Side-chain swaps in a minibinder designed against MJ0746

MJ0746 is an uncharacterized protein from Methanocaldococcus jannaschii. The site considered here is mostly helical and rich in charged residues, and the binder is a 93-residue miniprotein with three helices.

Target sequence: MELDLINEHKIGVTKGTELEKEVQANFEGECKEVGLYLAMARQAQREGLPEVAEVLIRIAMEEAQHAAHFAEMNGLISENLKENIEMMLKGECMANKEKKAAATKAKELGIDPAHDFFDESSRDEARHAKMLKGILDRYFK

Starting binder sequence: GFEGLTRRERRREAIRKYFEIRRLLKQAERTVDYWMMSVGNPRRERRLIRRLERLLRRIERVIRELDELFPLLAYFMYPYLRAQEAMLRMMKQ

Folding the sequences together gives this model.
């Protein structure tokens, strides 16, 4: 197969350059905005405006796509997908424990809604870790 | 039918169906999650595929009902169903 391609995407093109800080700031800002737009979508649902909620969700997903591109530009993930998944699996396992600890702290403080969500989120992180393990088992050696 | 409902009642019914669709979509997503985790367990994988099939048929029915009440909102829901249908096809290979 004789393929000669240009304009290939490259990871880390801005890392170590004068743009690195600006790209990092945009990555972080876009990540923050994803959460805010999704929170607004939850608000719109509670207020009986689900069609507004769906627009906000679409905006959030576009912001997430921007964040992914900035993450690649600054090399926040590597070229090796398996290694990236393994790193995130470790992160999910740590987040599982950290959120359980926060749930325990919230219970000690008597803040029941915070306890409930941290505990629920801790279980979600465990499920995420199992999903990533499943991907590794199914698609990687 | 939805004959005899006021505009406000039709909107309320549409919103109820929207949340039902969202709830069913979450169940479909969780079913795919468990399928992904079930490597090496063909009986569990097959059982999860059948569960997803039932969920998607139910989702489609509720989206069609929503389309009679609130076509714009149904328009937003169909892509979620199509994505899950694509996942189901991959799971059945």
């Amino acid at each position: 197969m004789e393929l000669d391609l240009i304009n290939e995407h490259k990871i880390g093109v801005t890392k170590g350059t004068e743009l690195e800080k600006e790209v990092q700031a945009n990555f972080e800002g876009e990540c923050k905005e994803v959460g805010l737009y999704l929170a607004m979508a939850r608000q719109a649902q509670r207020e009986g405006l689900p069609e507004v909620a769906e627009v906000l969700i679409r905006i959030a997903m576009e912001e997430a796509q921007h964040a992914a591109h900035f993450a690649e530009m600054n090399g926040l993930i590597s070229e090796n997908l398996k290694e990236n998944i393994e790193m995130m699996l470790k992160g999910e396992c740590m987040a599982n424990k950290e959120k359980k600890a926060a749930a325990t702290k919230a219970k000690e403080l008597g803040i029941d809604p915070a306890h409930d969500f941290f505990d629920e989120s801790s279980r979600d992180e465990a499920r995420h870790a199992k999903m990533l393990k499943g991907i590794l088992d199914r698609y990687f050696k | 039918g939805f004959e005899g409902l006021t505009r406000r009642e039709r909107r309320r019914e549409a919103i109820r169906k929207y949340f039902e669709i969202r709830r069913l979509l979450k169940q479909a997503e969780r079913t795919v999650d468990y399928w992904m985790m079930s490597v090496g367990n063909p009986r569990r994988e097959r059982r999860l595929i059948r569960r997803l099939e039932r969920l998607l048929r139910r989702i489609e029915r509720v989206i069609r009902e929503l389309d009679e009440l609130f076509p714009l909102l149904a328009y937003f829901m169909y892509p979620y169903l199509r994505a899950q249908e694509a996942m189901l096809r991959m799971m059945k290979q």

One part of the target site runs from Gln45 to Arg58 and includes a short loop, and the other runs from Arg127 to Tyr139. All structures and effects below come from computed predictions and comparisons between them, and none is measured. Each design is made from, and compared with, the best so far, called the parent sequence.

Methionine in place of binder Phe70 leaves predicted binding about the same. Either side chain rests against target Glu51 from a binder loop, so the ring appears dispensable. Binder Leu72 also gains contact with Glu51, but the parent sequence stays as it is.

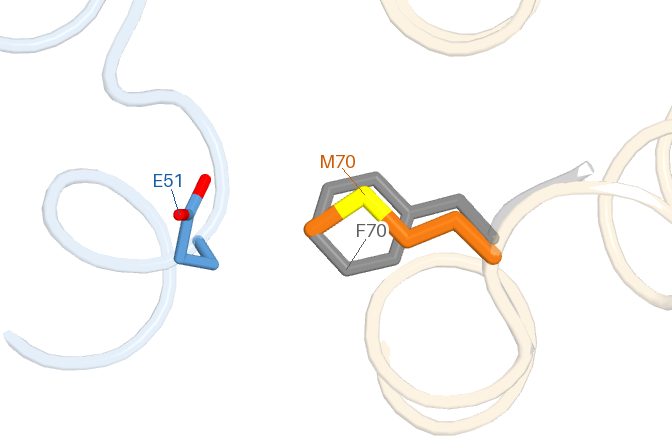
Methionine in place of binder Phe70 near target Glu51, with the old side chain gray, the new one orange and the target blue. These views use one predicted model apiece and draw its polar contacts as dashes; a bond that most other predictions lack is treated as absent in the text.

Isoleucine in place of Met37, in the binder's first helix, is predicted to strengthen binding and enters the parent sequence. Both residues lie against target Lys130 and Met131. With the partners unchanged, the gain may come from a stiffer, branched side chain fitting the same surface.

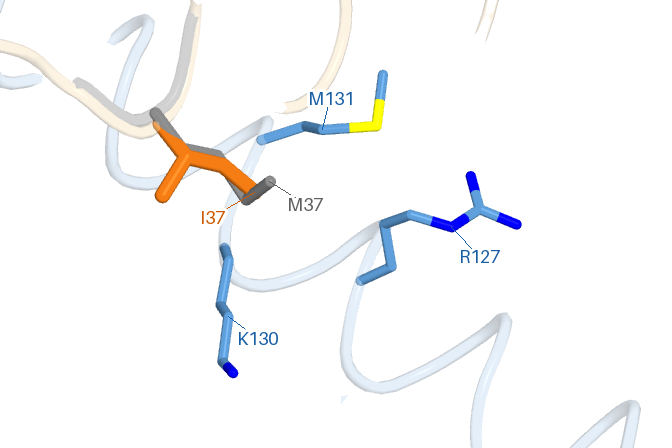
Isoleucine in place of binder Met37, with target Arg127, Lys130 and Met131.

A design with tyrosine in place of Arg11, phenylalanine in place of Trp35 and methionine in place of Ile37 is far less likely to bind, by the model. Tyr11 keeps the hydrogen bond to the target's Gly48 backbone but loses the salt bridge to Glu51. Phe35 keeps a backbone hydrogen bond to target Arg138 but no longer presses against it, and binder Met36 leaves target Ile135. The lost charge pair and the return to Met37 are both plausible costs.

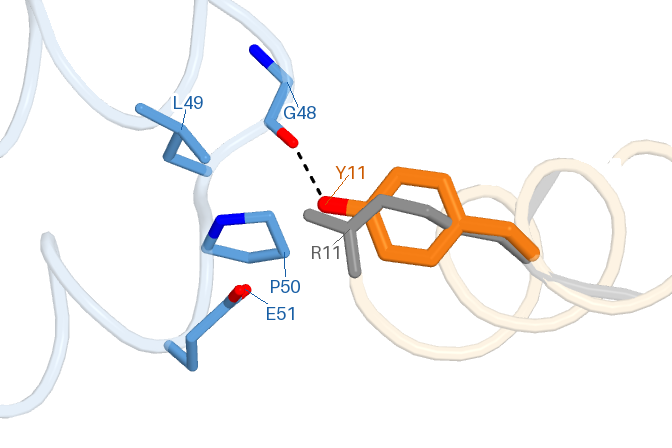
Tyrosine in place of binder Arg11, with target Gly48, Leu49, Pro50 and Glu51.

On its own, phenylalanine in place of Trp35 has little predicted effect and is not kept. Here the smaller ring preserves both the packing and the backbone hydrogen bond with target Arg138. This swap alone therefore does not account for the previous large loss.

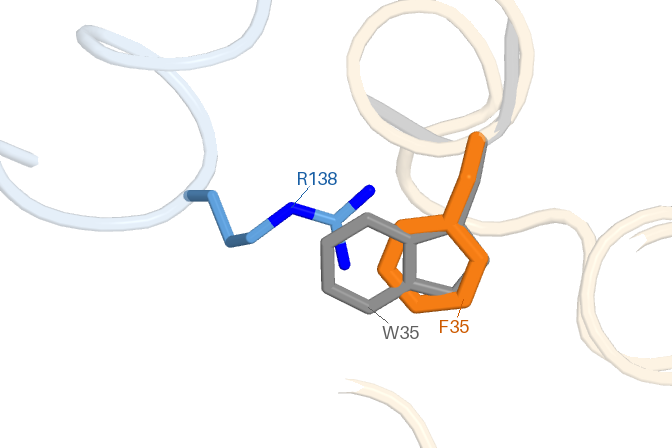
Phenylalanine in place of binder Trp35, beside target Arg138.

With isoleucine in place of Leu56, the modelled complex is about as stable as before. Neither side chain at this second-helix position makes lasting contact with the target, and leucine stays.

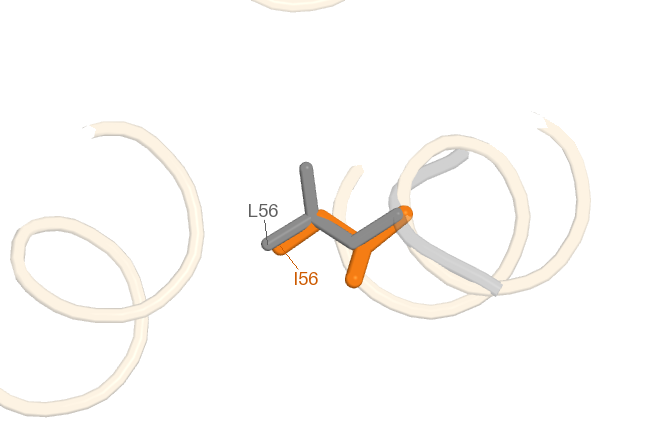
Isoleucine in place of binder Leu56, with no target residue near enough to show.

Glutamate in place of Arg44, together with glutamine in place of Lys92, leaves predicted binding essentially level, and neither is adopted. These positions, in the second and third helices, do not steadily engage the target before or after. Binder Met36 gains a backbone hydrogen bond to target Arg138 and binder Leu72 meets target Glu51, without evident benefit.

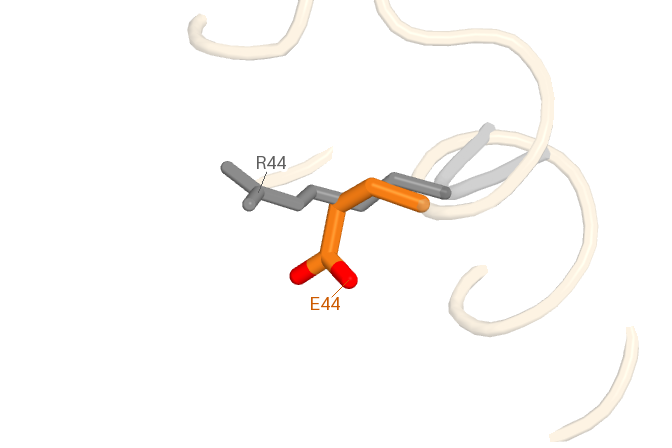
Glutamate in place of binder Arg44, with no target residue in range.

Tyrosine in place of Asp33, in the first helix, is predicted to destabilize the complex greatly. The ring still touches target Arg127 and Met131 but cannot reproduce aspartate's salt bridge to Arg127. Binder Ile37 also loses target Met131, and binder Val39 loses target Gly134. New contacts at binder Met36 and Phe76 do not compensate, suggesting that a small, negative side chain suits this position.

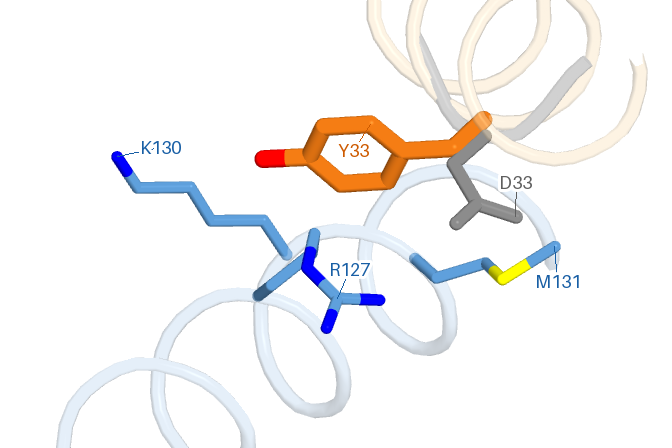
Tyrosine in place of binder Asp33, with target Arg127, Lys130 and Met131.

Leucine in place of Phe76, in the third helix, is predicted to weaken binding. Phenylalanine spans target Glu54 and Arg58, whereas leucine sits against Glu51 and Glu54. Aromatic rings pair well with arginine, so losing Arg58 is a likely cost, although contacts shift elsewhere too.

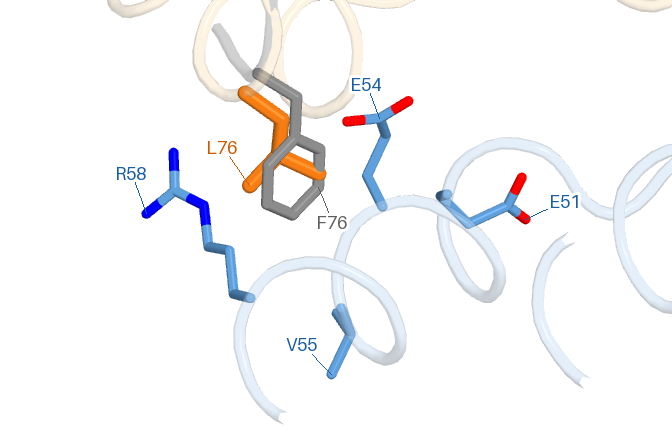
Leucine in place of binder Phe76, with target Glu51, Glu54, Val55 and Arg58.

Methionine in place of Gln27 and asparagine in place of Phe70 give a design slightly more likely to bind, by the model, and both join the parent sequence. Position 27, in the first helix, has no steady target partner either way. Asn70 replaces the ring's contact with target Glu51 with a hydrogen bond, and binder Leu72 settles against that glutamate. An amide suits a carboxylate neighbor, but the small gain cannot be assigned to either swap alone.

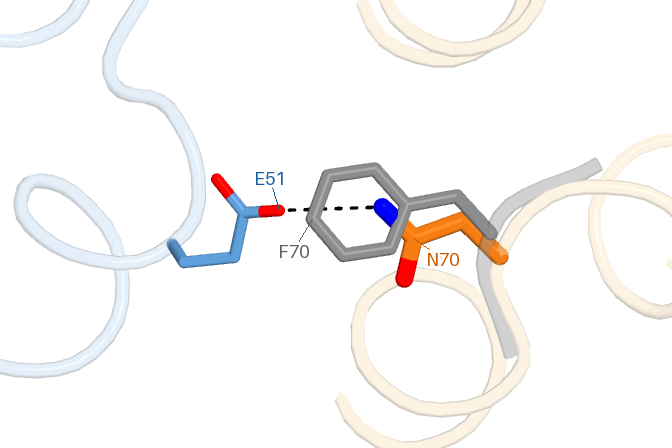
Asparagine in place of binder Phe70, beside target Glu51.

Serine in place of Phe19, in the first helix, is predicted to destabilize the complex. The ring lies against target Gln45, which serine scarcely reaches. Binder Tyr18 loses its hydrogen bond to Gln45, and binder Asp33 and Met36 lose packing with target Arg127 and Met131, respectively. The ring's bulk may help seat the whole helix.

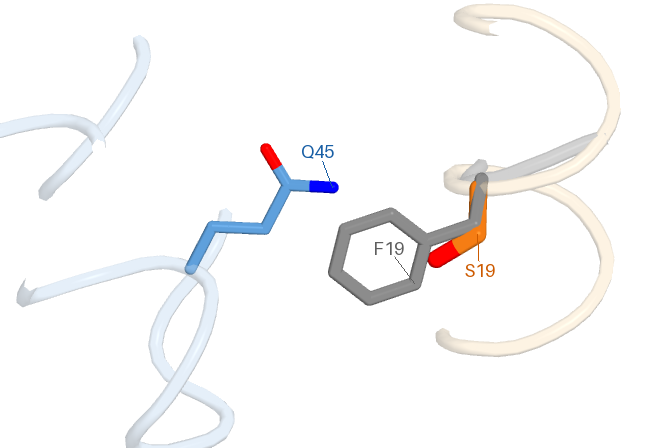
Serine in place of binder Phe19, beside target Gln45.

Alanine in place of Ser38, glutamate in place of Arg44 and glutamate in place of Ala83 are together predicted to strengthen binding, and all are carried forward. Residue 38 only grazes target Arg138 in either form, and the others have no lasting target contact, so the contacts do not explain the gain. Alanine's preference for helices or the more negative overall charge might contribute.

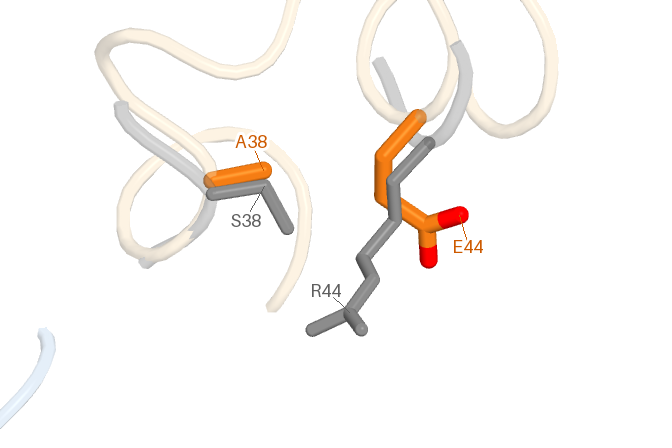
Alanine in place of binder Ser38 and glutamate in place of Arg44, with no target residue near enough to show.

With glutamate in place of Arg30 and lysine in place of Tyr80, binding is predicted to weaken sharply. Arg30 lies against target Arg127 despite their like charges, and Glu30 loses that contact without forming a salt bridge. Lys80 trades tyrosine's hydrogen bond to target Glu54 for a salt bridge, while binder Phe76 loses target Arg58 and binder Tyr34 meets target Arg127. Better charge matching apparently fails to repay the lost contacts, though the swaps cannot be judged separately.

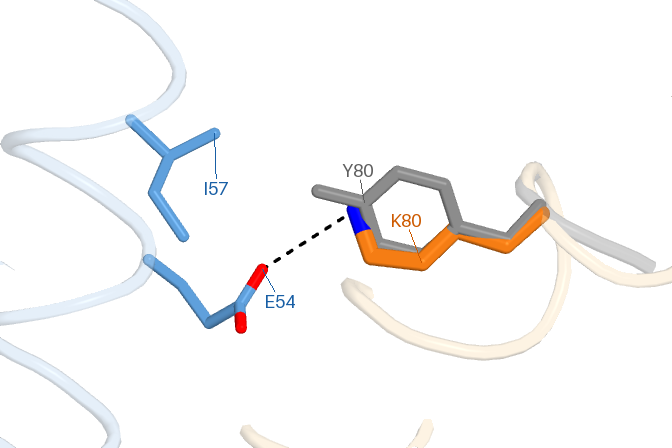
Lysine in place of binder Tyr80, with target Glu54 and Ile57.

Aspartate in place of Glu60, methionine in place of Asn70 and leucine in place of Phe76 make the design less likely to bind, by the model. Position 60 remains without a steady partner. Met70 loses the hydrogen bond to target Glu51, and binder Leu72 also leaves that residue. Leu76 touches Glu51 instead of target Glu54 and Arg58, consistent with its earlier cost as a single swap.

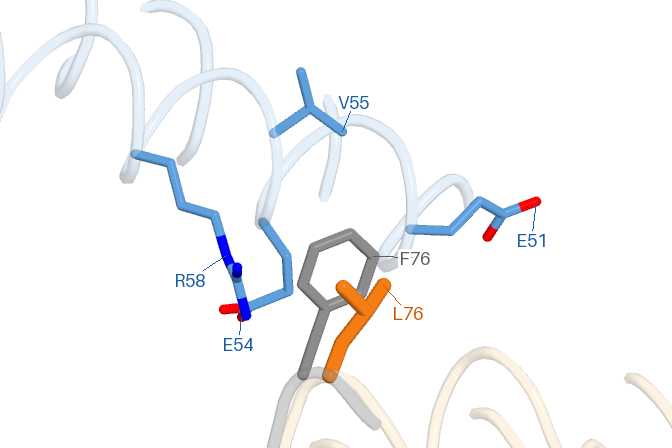
Leucine in place of binder Phe76, near target Glu51, Glu54, Val55 and Arg58.

Glutamine in place of Tyr34 makes little difference to predicted binding and is not retained. This first-helix tyrosine only brushes target Arg127, so there may be little to lose when glutamine fails to engage it. Binder Ile15 and Tyr18 also give up packing with target Gly48 and Gln45, respectively, without a clear penalty.

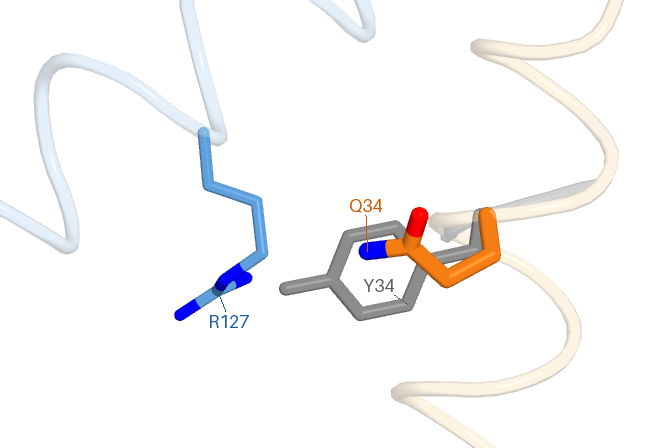
Glutamine in place of binder Tyr34, near target Arg127.

Combining tyrosine in place of Arg11, valine in place of Met36 and histidine in place of Met77 is predicted to destabilize the complex severely. Val36 makes firmer contact with target Met131 and His77 stays against target Glu54, but Tyr11 again lacks the salt bridge to target Glu51. Binder Tyr80 loses its hydrogen bond to Glu54, and binder Ile15 and Val39 lose target Gly48 and Asp137, respectively. Both designs containing Tyr11 fare very poorly, which implicates the lost salt bridge without isolating it.

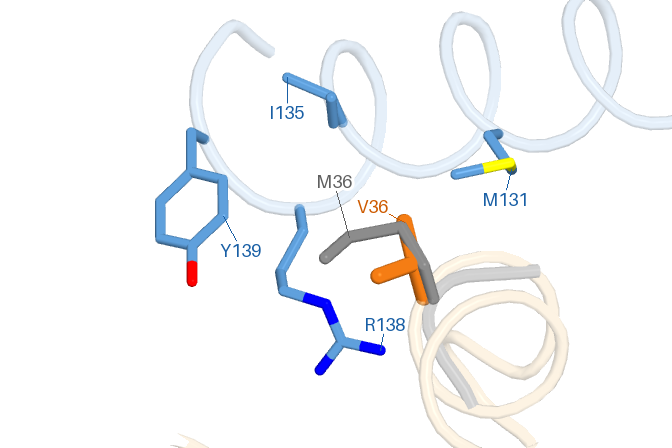
Valine in place of binder Met36, with target Met131, Ile135, Arg138 and Tyr139.

Phenylalanine in place of Ile37 is predicted to weaken binding. It keeps the contacts with target Lys130 and Met131, and binder Met36 gains a backbone hydrogen bond to target Arg138. Since methionine, isoleucine and phenylalanine all reach the same partners, isoleucine's advantage probably lies in its compact shape.

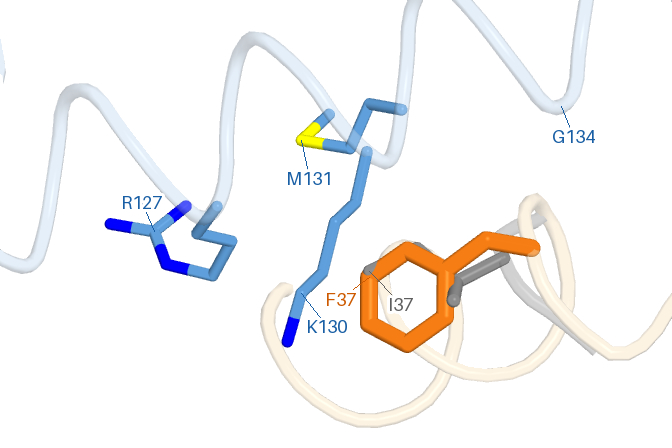
Phenylalanine in place of binder Ile37, with target Arg127, Lys130, Met131 and Gly134.

A design with asparagine in place of Met36 and isoleucine in place of Met90 is less likely to bind, by the model. Asn36 exchanges light contacts with target Met131, Gly134 and Arg138 for a hydrogen bond to the Met131 backbone. Ile90 loses methionine's faint contact with target Tyr139, and binder Tyr34 meets target Arg127. Stripping water from the amide may cost more than its new bond returns, but either swap could be responsible.

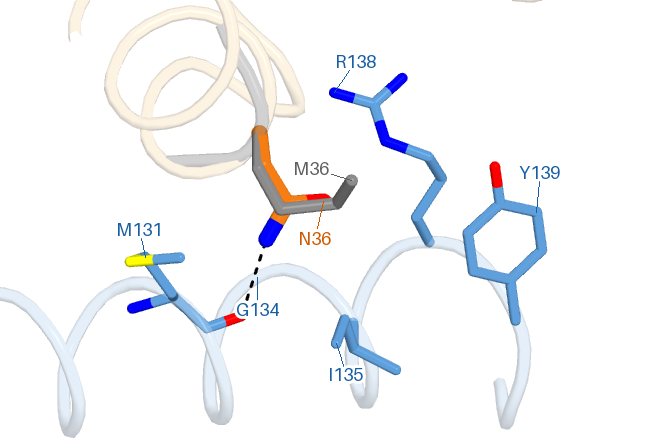
Asparagine in place of binder Met36, with target Met131, Gly134, Ile135, Arg138 and Tyr139.

The best design overall carries Met27, Ile37, Ala38, Glu44, Asn70 and Glu83. By the model, it is far more likely to bind than the starting binder, and its interface is predicted with confidence.

Final binder sequence: GFEGLTRRERRREAIRKYFEIRRLLKMAERTVDYWMIAVGNPREERRLIRRLERLLRRIERVIRELDELNPLLAYFMYPYLREQEAMLRMMKQ

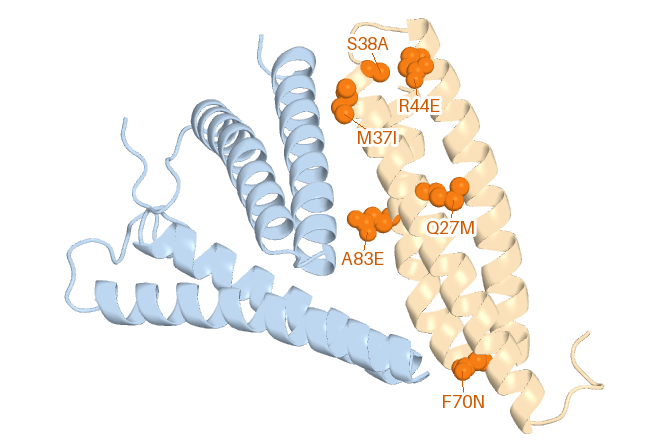
The final complex, with the target pale blue, the binder pale orange and side chains that differ from the start as orange spheres.

Along the target's Gln45 to Arg58 stretch, the predictions favor a binder with a positive Arg11 for Glu51, a bulky Phe19 against Gln45 and an aromatic Phe76 across Glu54 and Arg58. Binder Tyr18, Arg22 and Tyr80 supply polar partners for target Glu54, and binder Ile15, Leu73 and Met77 add nonpolar contact, although none of these is tested alone. Binder position 70 needs no ring and accommodates a hydrogen-bonding asparagine. On the other part of the site, the predictions favor a small, acidic Asp33 for target Arg127 and a compact, hydrophobic Ile37 against target Lys130 and Met131. Target Arg138 is met by binder Glu45 and by tryptophan or phenylalanine at position 35.

The predictions argue against large rings at binder positions 33 and 37, smaller side chains at 19 and 76, and, less directly, removing the charge at 11. They also caution against giving up existing packing for a new hydrogen bond or salt bridge on the assumption that it must help.